Reshaping a nanobody against a mycobacterial LGFP repeat protein

The target is an LGFP repeat-containing protein from Mycobacteriaceae, possibly one domain of it: MAPSSTGAAPTSTQIAGKNGTEYTVEGPILAKWETLNDEQKKDLGAPYDNQKNTLDNSGVYQQYDGGVLIYRNGGPVYLVWGKIRDAWNDNQASQGKLGYPTADEMKEPDGSYKSTFEHGTITWKEGDEKATVTAS

The starting binder is a nanobody of 120 residues: QVQLQESGGGLVQAGGSLRLSCAASGSTSKIHIMGWYRQAPGKEREFVAGISTLGFTAYADSVKGRFTISRDNDTVYLQMNSLKPEDTAVYYCAASKDVFDFGLTRADYWGQGTQVTVSS

Predicted complex (target, then binder):
């Protein structure tokens, strides 16, 4: 069924992946995706799967070529990407010791990038092979 | 590099059981998801089951209650009970380095496959 036309922004849309397959982007994840500027959308790229619950059902995510949009149930959607996502993935992502992101990636005064998670942070300096994990 | 080696396929009568194994070797420390796809002749490949390094499992609806996935270190097993002729396919082991790739949609490694044939 097509999205509602009753005057509200759609709660669901179809976005083509690089393979030509249409994927549903919906709900809180669509709302977050719409806040991204053009550069962020370019860097995130296309979705390559529909949204899914985490295996423990504590959250929802959607995979994109350049990163992931994810939220803990009841919380805001955040973007995790790049070397910071790689380090988070190495630590079991949302299911691991760091938990879910609690903010989007931010650029620090020293030029590094930082993402904040429920139980720690990950920082990455451009040019480094790997990001640094600090658990709390 | 990671290599996946399937074993345990064969011919079985409907209602029977088979147990597939998939051993991963090589640089396996970054593998977070392992599992199985299958492809019958003339059909698209379909997800069967997956298991994470934390022990979470996922199953296709068509096999729930009949198939059980399990793991022991770098070896994953698929116990297939109450087999039906529609389970006939080549079964492929797959592995992903991405914690979120529970459906093995972008699996990094694939086995060569093992034939399962269920006769009526």
């Amino acid at each position: 069924m097509a999205p509602s036309s009753t005057g509200a922004a759609p709660t669901s849309t179809q976005i083509a992946g690089k393979n030509g397959t249409e994927y549903t982007v919906e709900g809180p994840i669509l709302a977050k995706w719409e806040t991204l500027n053009d550069e962020q959308k370019k860097d995130l790229g296309a979705p390559y799967d529909n949204q899914k619950n985490t295996l423990d059902n504590s959250g929802v995510y959607q995979q994109y070529d350049g990163g992931v949009l994810i939220y803990r149930n009841g919380g805001p959607v955040y973007l995790v990407w790049g070397k910071i996502r790689d380090a988070w993935n190495d630590n079991q992502a949302s299911q691991g010791k760091l938990g879910y992101p609690t903010a989007d990636e931010m650029k620090e005064p020293d030029g590094s990038y930082k993402s904040t998670f429920e139980h720690g942070t990950i920082t990455w300096k451009e040019g480094d092979e790997k990001a640094t994990v600090t658990a709390s | 590099q990671v290599q996946l080696q399937e074993s345990g396929g064969g011919l079985v009568q409907a209602g029977g059981s088979l147990r597939l194994s998939c051993a991963a070797s090589g640089s396996t420390s970054k593998i977070h998801i392992m599992g199985w796809y299958r492809q019958a002749p003339g059909k698209e490949r379909e997800f069967v089951a997956g298991i994470s390094t934390l022990g979470f499992t996922a199953y296709a609806d068509s096999v729930k209650g009949r198939f059980t996935i399990s793991r022991d270190n770098d070896t994953v097993y698929l116990q297939m009970n109450s087999l039906k002729p529609e389970d006939t396919a080549v079964y492929y082991c797959a592995a992903s380095k991405d914690v979120f790739d529970f459906g093995l949609t972008r699996a990094d490694y694939w086995g060569q496959g093992t034939q399962v044939t269920v006769s009526s």

Residues are numbered sequentially along each chain, not by an antibody scheme. Every structure here is computed, and every effect on binding is a judgement from a predicted interface, not a measurement.

The nanobody sits mainly on its CDR3 loop. There F100 lies among the target's strand residues Y61, Q63 and I70 and its W88 and A93, while binder D98 and R106 form salt bridges with target R85 and D65. In CDR1, K30 and H32 meet the target's helical D90. In CDR2, T53 and L54 meet target Q92, and F56 rests against target L55 and D56.

Each mutant is made from the parent sequence, meaning the best design so far, and compared with it.

Mutant 1. Do G103E and T105I compromise predicted binding? Result: They don't; they strengthen it. In CDR3, G103 has no lasting contact, and E103 just reaches the target's K52, a favorable opposite charge. T105 only grazes target loop residues Y48 and D49, whereas the larger, nonpolar I105 settles against both. Either swap could be responsible, and both enter the parent sequence.

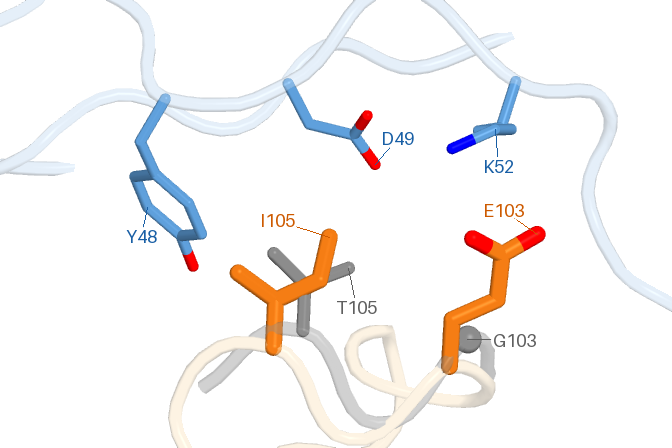
T105I and G103E beside target Y48, D49 and K52, with old side chains gray, new ones orange and target residues blue. Dashes in these pictures mark polar contacts in a single prediction; the text follows the consensus of the predictions, so the two can differ.

Mutant 2. Would you keep F56Y or drop it? Result: Either way; predicted binding hardly shifts. Tyrosine lies against the target's L55 and D56 just as phenylalanine does, and its hydroxyl finds no new partner. The parent sequence stays as it is.

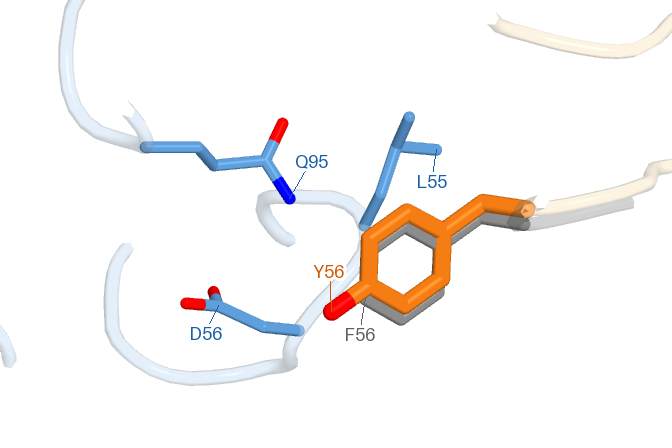
F56Y with target L55, D56 and Q95.

Mutant 3. You need a binder at least as good as the parent sequence. Does H32Y with F100K clear that bar? Result: No, it is predicted to fall far short. In the parent, H32 touches target D90 and hydrogen-bonds to Q92 and the N89 backbone, while F100 fills a largely hydrophobic pocket. The mutant cannot be placed reliably, so its contacts are unknown. Burying lysine's charge is a plausible cost, though the tyrosine may share the blame.

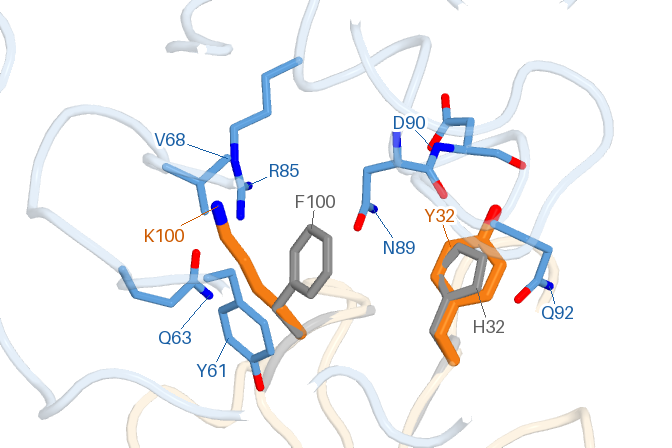
F100K and H32Y laid onto the earlier design's pose, with target Y61, Q63, V68, R85, N89, D90 and Q92.

Mutant 4. Does the mutant with T53R and F56H retain less predicted affinity than the parent sequence? Result: Yes, it retains less. In CDR2, T53 hydrogen-bonds to the target's Q92, which the long arginine only brushes. The smaller, more polar H56 keeps target L55 but loses D56. Either loss could matter, and neither swap is kept.

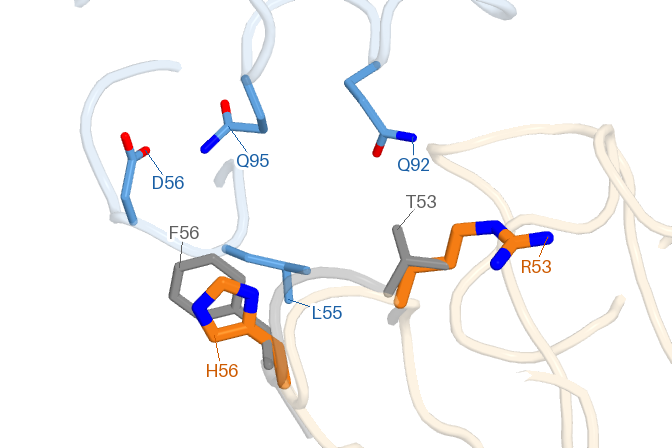
F56H and T53R with target L55, D56, Q92 and Q95.

Mutant 5. Rank F102L with R106E against the parent sequence: which is expected to bind more strongly? Result: The parent, by a wide margin. F102 spans the target's K52, L55 and Y61, but leucine reaches only L55. E106 still lies against target Y48, yet gives up the salt bridge to D65 and brings a like charge in its place. Binder I105 also slips off Y48. These CDR3 losses come together and cannot be weighed separately.

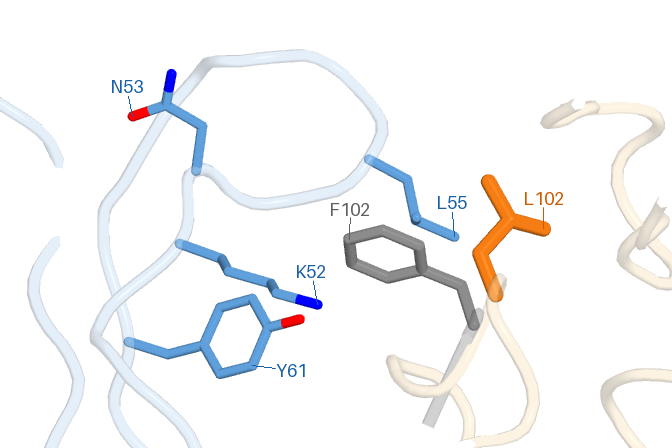
F102L with target K52, N53, L55 and Y61.

Mutant 6. Briefly: S52I with E103Y, and predicted binding? Result: They impair it. In CDR2, isoleucine turns serine's faint contact with target L55 into a full one. Y103 likewise lies more closely against target K52 than glutamate does. The added contact does not explain the decline; losing a negative charge near that lysine is one possibility.

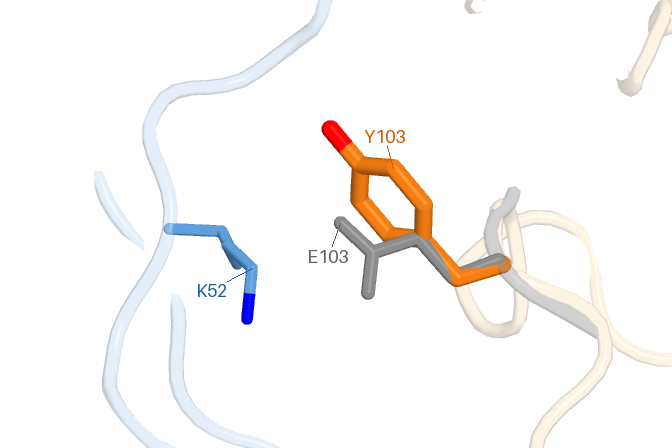
E103Y with target K52.

Mutant 7. Do K30N and H32S compromise predicted binding? Result: No, it is about intact. N30 loses the salt bridge to target D90, but also removes a positive charge near target K130. S32 gives up histidine's hydrogen bonds and only skims target N89. These CDR1 contacts seem dispensable, or their loss may be offset by reduced repulsion. The parent sequence is unchanged.

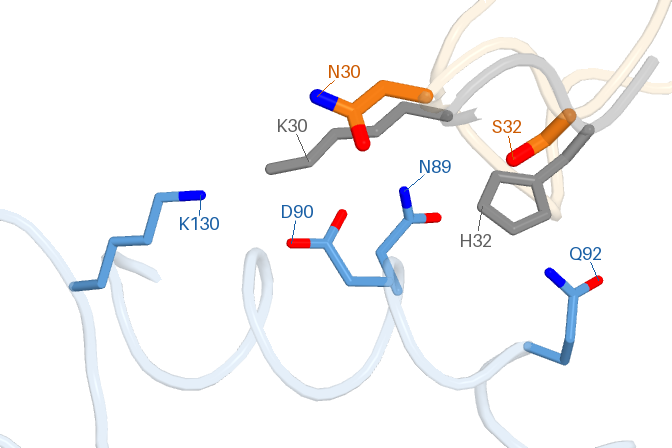
H32S and K30N with target N89, D90, Q92 and K130.

Mutant 8. Would you keep F100V with R106L, or drop them? Result: Drop them; predicted binding suffers badly, and no trustworthy pose emerges. Valine is hydrophobic but probably too short for the pocket F100 fills, and leucine cannot replace the salt bridge from R106 to target D65. Either could undermine CDR3.

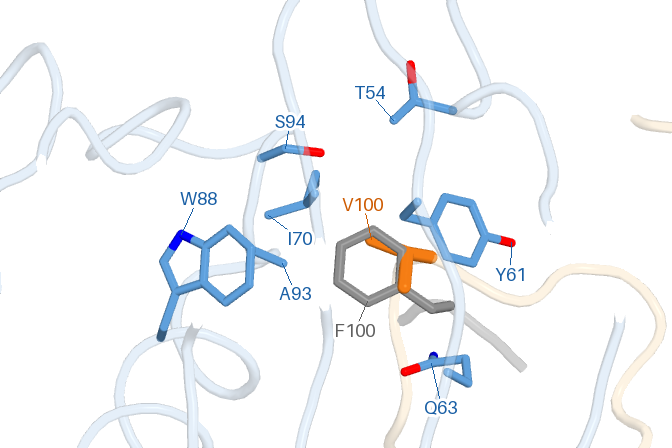
F100V with target T54, Y61, Q63, I70, W88, A93 and S94.

Mutant 9. Does F56Y with D98N at least equal the parent sequence? Result: Yes, it is predicted to match it, though it does not replace it. Y56 again keeps the old contacts. N98 loses the salt bridge to target R85, but retains the hydrogen bond to Q63 and adds one to Y48. The binder's F100 backbone also bonds to Q63. Since F56Y alone is neutral, the charge at 98 appears replaceable when hydrogen bonding survives.

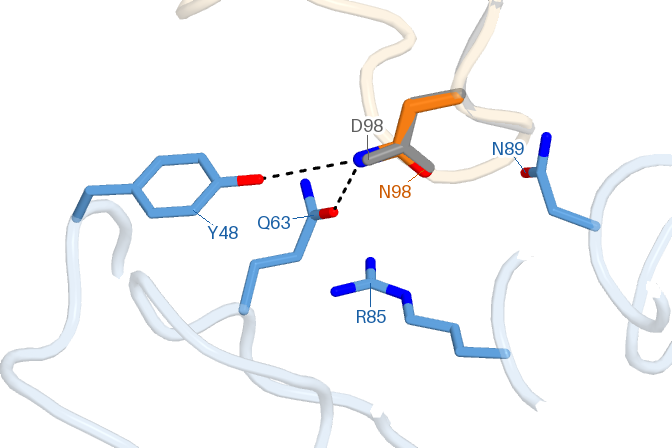
D98N with target Y48, Q63, R85 and N89.

Mutant 10. Does D101E retain less predicted affinity than the parent sequence? Result: No, about the same. In CDR3, D101 scarcely reaches the target's Q63. The longer glutamate hydrogen-bonds to Q63 and Y48 and leans against Y48, yet these contacts bring no evident gain. The swap is not carried forward.

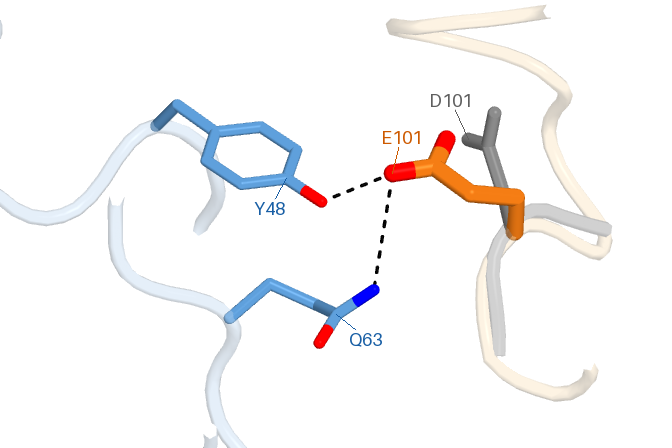
D101E with target Y48 and Q63.

Mutant 11. Rank S52V with I105Y against the parent sequence: which should bind more strongly? Result: The parent is predicted to be far stronger. V52 makes fuller contact with target L55 than serine does. Y105 keeps target Y48 and gains a hydrogen bond to Y23, but loses D49. The contacts hardly account for so large a drop. Both this mutant and mutant 6 put a branched, nonpolar residue at binder position 52, which raises suspicion without isolating it.

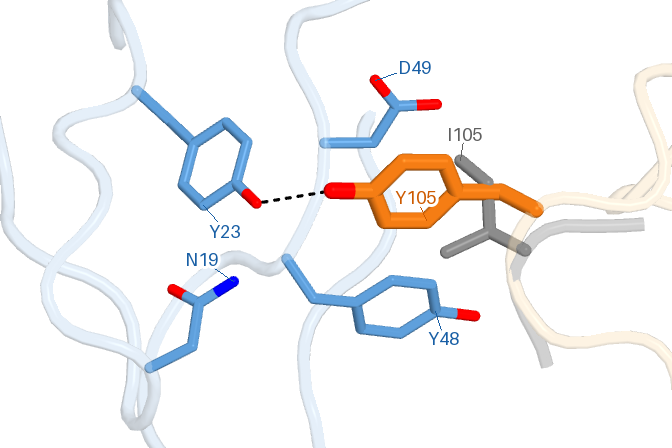
I105Y with target N19, Y23, Y48 and D49.

Mutant 12. Briefly: H32K with F56Y, and predicted binding? Result: They improve it. K32 trades histidine's hydrogen bonds to target N89 and Q92 for one to the D90 backbone, and stays against that acidic residue, where a positive charge should be welcome. Y56 now reaches target Q95 as well as L55 and D56. F56Y alone is neutral, which points toward the lysine or the pairing. Both swaps join the parent sequence.

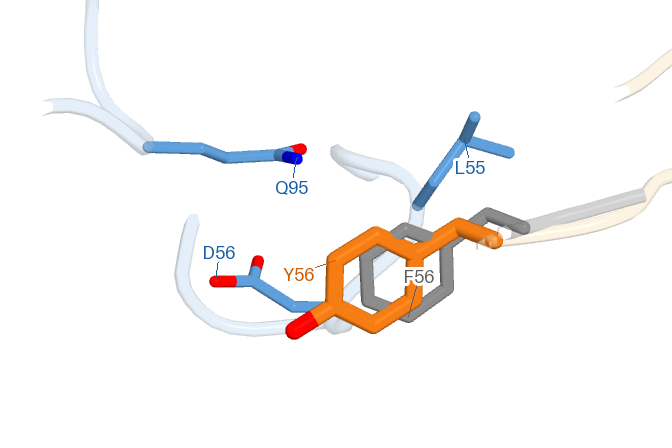
F56Y with target L55, D56 and Q95.

Mutant 13. Does F100I compromise predicted binding? Result: Yes, severely. Isoleucine keeps the backbone hydrogen bond to target Y61 and touches Y61, Q63 and V68, but loses I70, W88 and A93. Binder K30 and K32 also stop resting against target D90. This lone swap suggests that hydrophobicity is not enough: the pocket seems to need the ring's reach and flat shape. F100 stays.

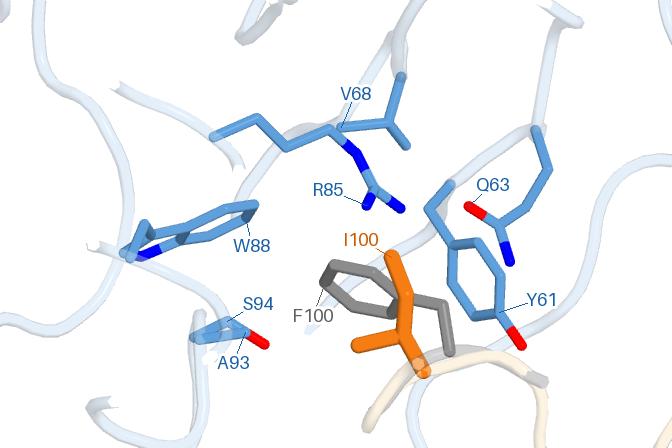
F100I with target Y61, Q63, V68, R85, W88, A93 and S94.

Mutant 14. Would you keep F102R or drop it? Result: Keep it; predicted binding improves. Arginine covers the same target residues as phenylalanine, K52, L55 and Y61, and adds a hydrogen bond to the backbone of target N53. Its long chain and flat tip probably stand in for the ring while offering a donor the ring lacks. R102 enters the parent sequence.

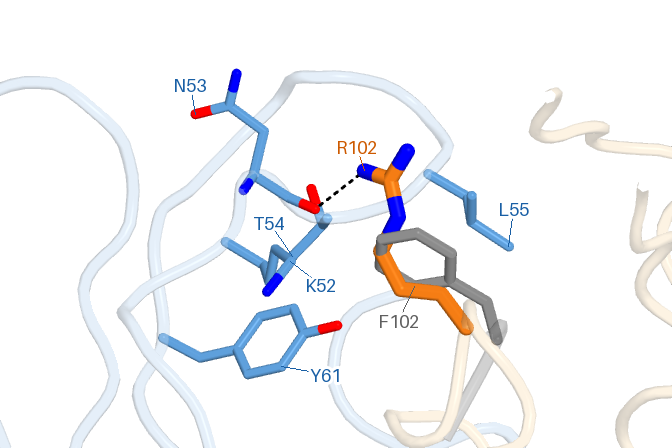
F102R with target K52, N53, T54, L55 and Y61.

Mutant 15. You still need to equal the parent sequence. Does D98S clear that bar? Result: No, its predicted binding is far weaker. Serine loses both the salt bridge to target R85 and the hydrogen bond to Q63, and merely grazes Q63 and N89. Given that asparagine is tolerated in mutant 9, serine is probably too short to hold the polar contacts.

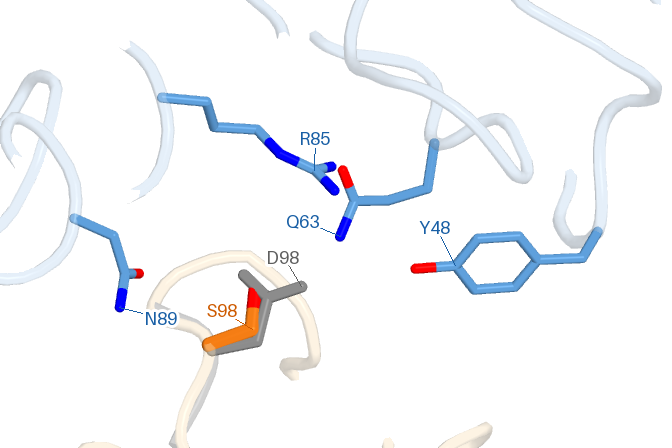
D98S with target Y48, Q63, R85 and N89.

Mutant 16. Does D98L retain less predicted affinity than the parent sequence? Result: Yes, it retains less. Leucine has roughly aspartate's shape but cannot form its hydrogen bond or salt bridge, and only brushes target Y48, Q63 and N89. A new bond from the binder's F100 backbone to Q63 may soften the loss. This position seems to need polarity as well as length, and D98 stays.

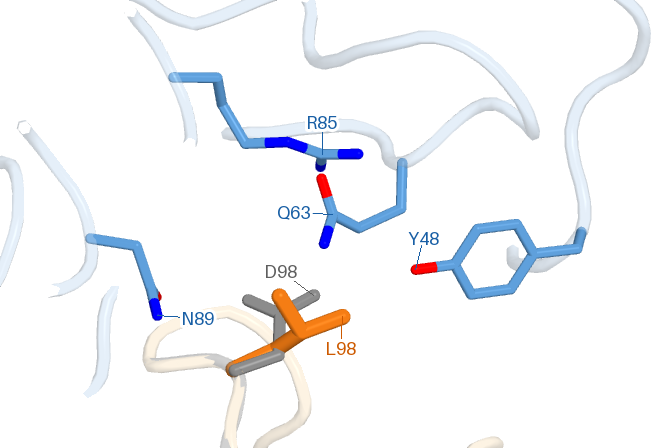
D98L with target Y48, Q63, R85 and N89.

Mutant 17. Rank D98M with F100D against the parent sequence: which is expected to bind more strongly? Result: The parent, by far; the mutant finds no dependable placement. Methionine cannot make the polar links from D98 to target Q63 and R85, and aspartate offers a small, charged group to a hydrophobic pocket. Earlier single swaps suggest that both positions contribute.

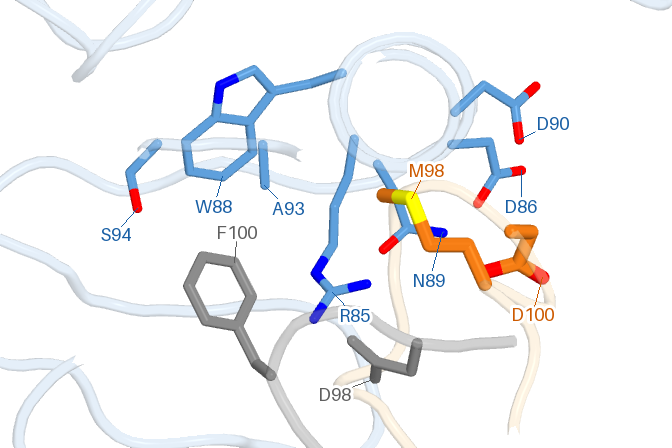
F100D and D98M laid onto the earlier design's pose, with target R85, D86, W88, N89, D90, A93 and S94.

Mutant 18. Briefly: Y56V with D101S, and predicted binding? Result: They impair it greatly, leaving the pose uncertain. Valine lacks the ring that covers target L55, D56 and Q95. D101 only skims target Q63, but might help shape CDR3, so neither swap can be singled out. Both are discarded.

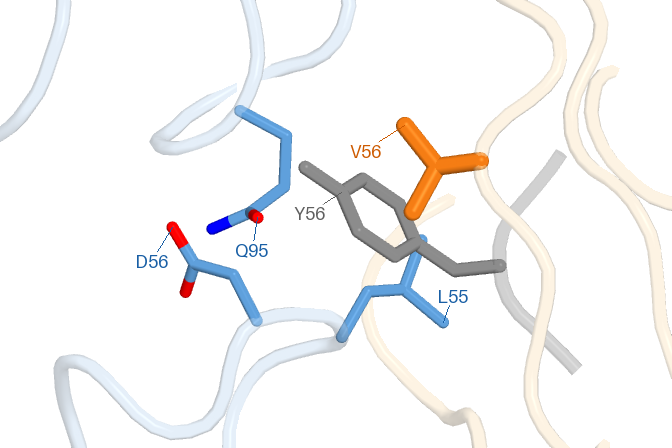
Y56V with target L55, D56 and Q95.

The best design overall is mutant 14, which carries H32K, F56Y, F102R, G103E and T105I. Its modelled interface is confident, and it is predicted to bind far better than the starting nanobody.

Its sequence is: QVQLQESGGGLVQAGGSLRLSCAASGSTSKIKIMGWYRQAPGKEREFVAGISTLGYTAYADSVKGRFTISRDNDTVYLQMNSLKPEDTAVYYCAASKDVFDRELIRADYWGQGTQVTVSS

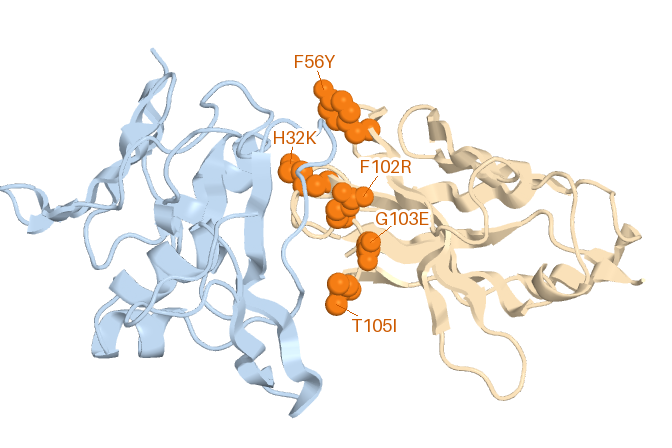
The final complex, with the target pale blue, the binder pale orange and side chains that differ from the start as orange spheres.

What does this target want from a binder? The predictions favor an interface carried by CDR3, with phenylalanine at 100 filling the pocket of target Y61, Q63, V68, I70, W88 and A93. Position 98 does best with aspartate or asparagine, able to hydrogen-bond to target Q63. At 102, arginine is favored, lying across the target surface and bonding to the N53 backbone.

Support for the surrounding positions comes from paired swaps and is less certain. It favors E103 near target K52, I105 by target D49, R106 paired with target D65, K32 against target D90, T53 bonded to target Q92, and phenylalanine or tyrosine at 56 over target L55 and D56.

The predictions argue against smaller or charged residues at binder position 100 and very short or nonpolar ones at 98. More tentatively, they discourage removing the positive charge at 106 or putting branched, nonpolar residues at 52. Extra contacts alone do not guarantee a predicted gain.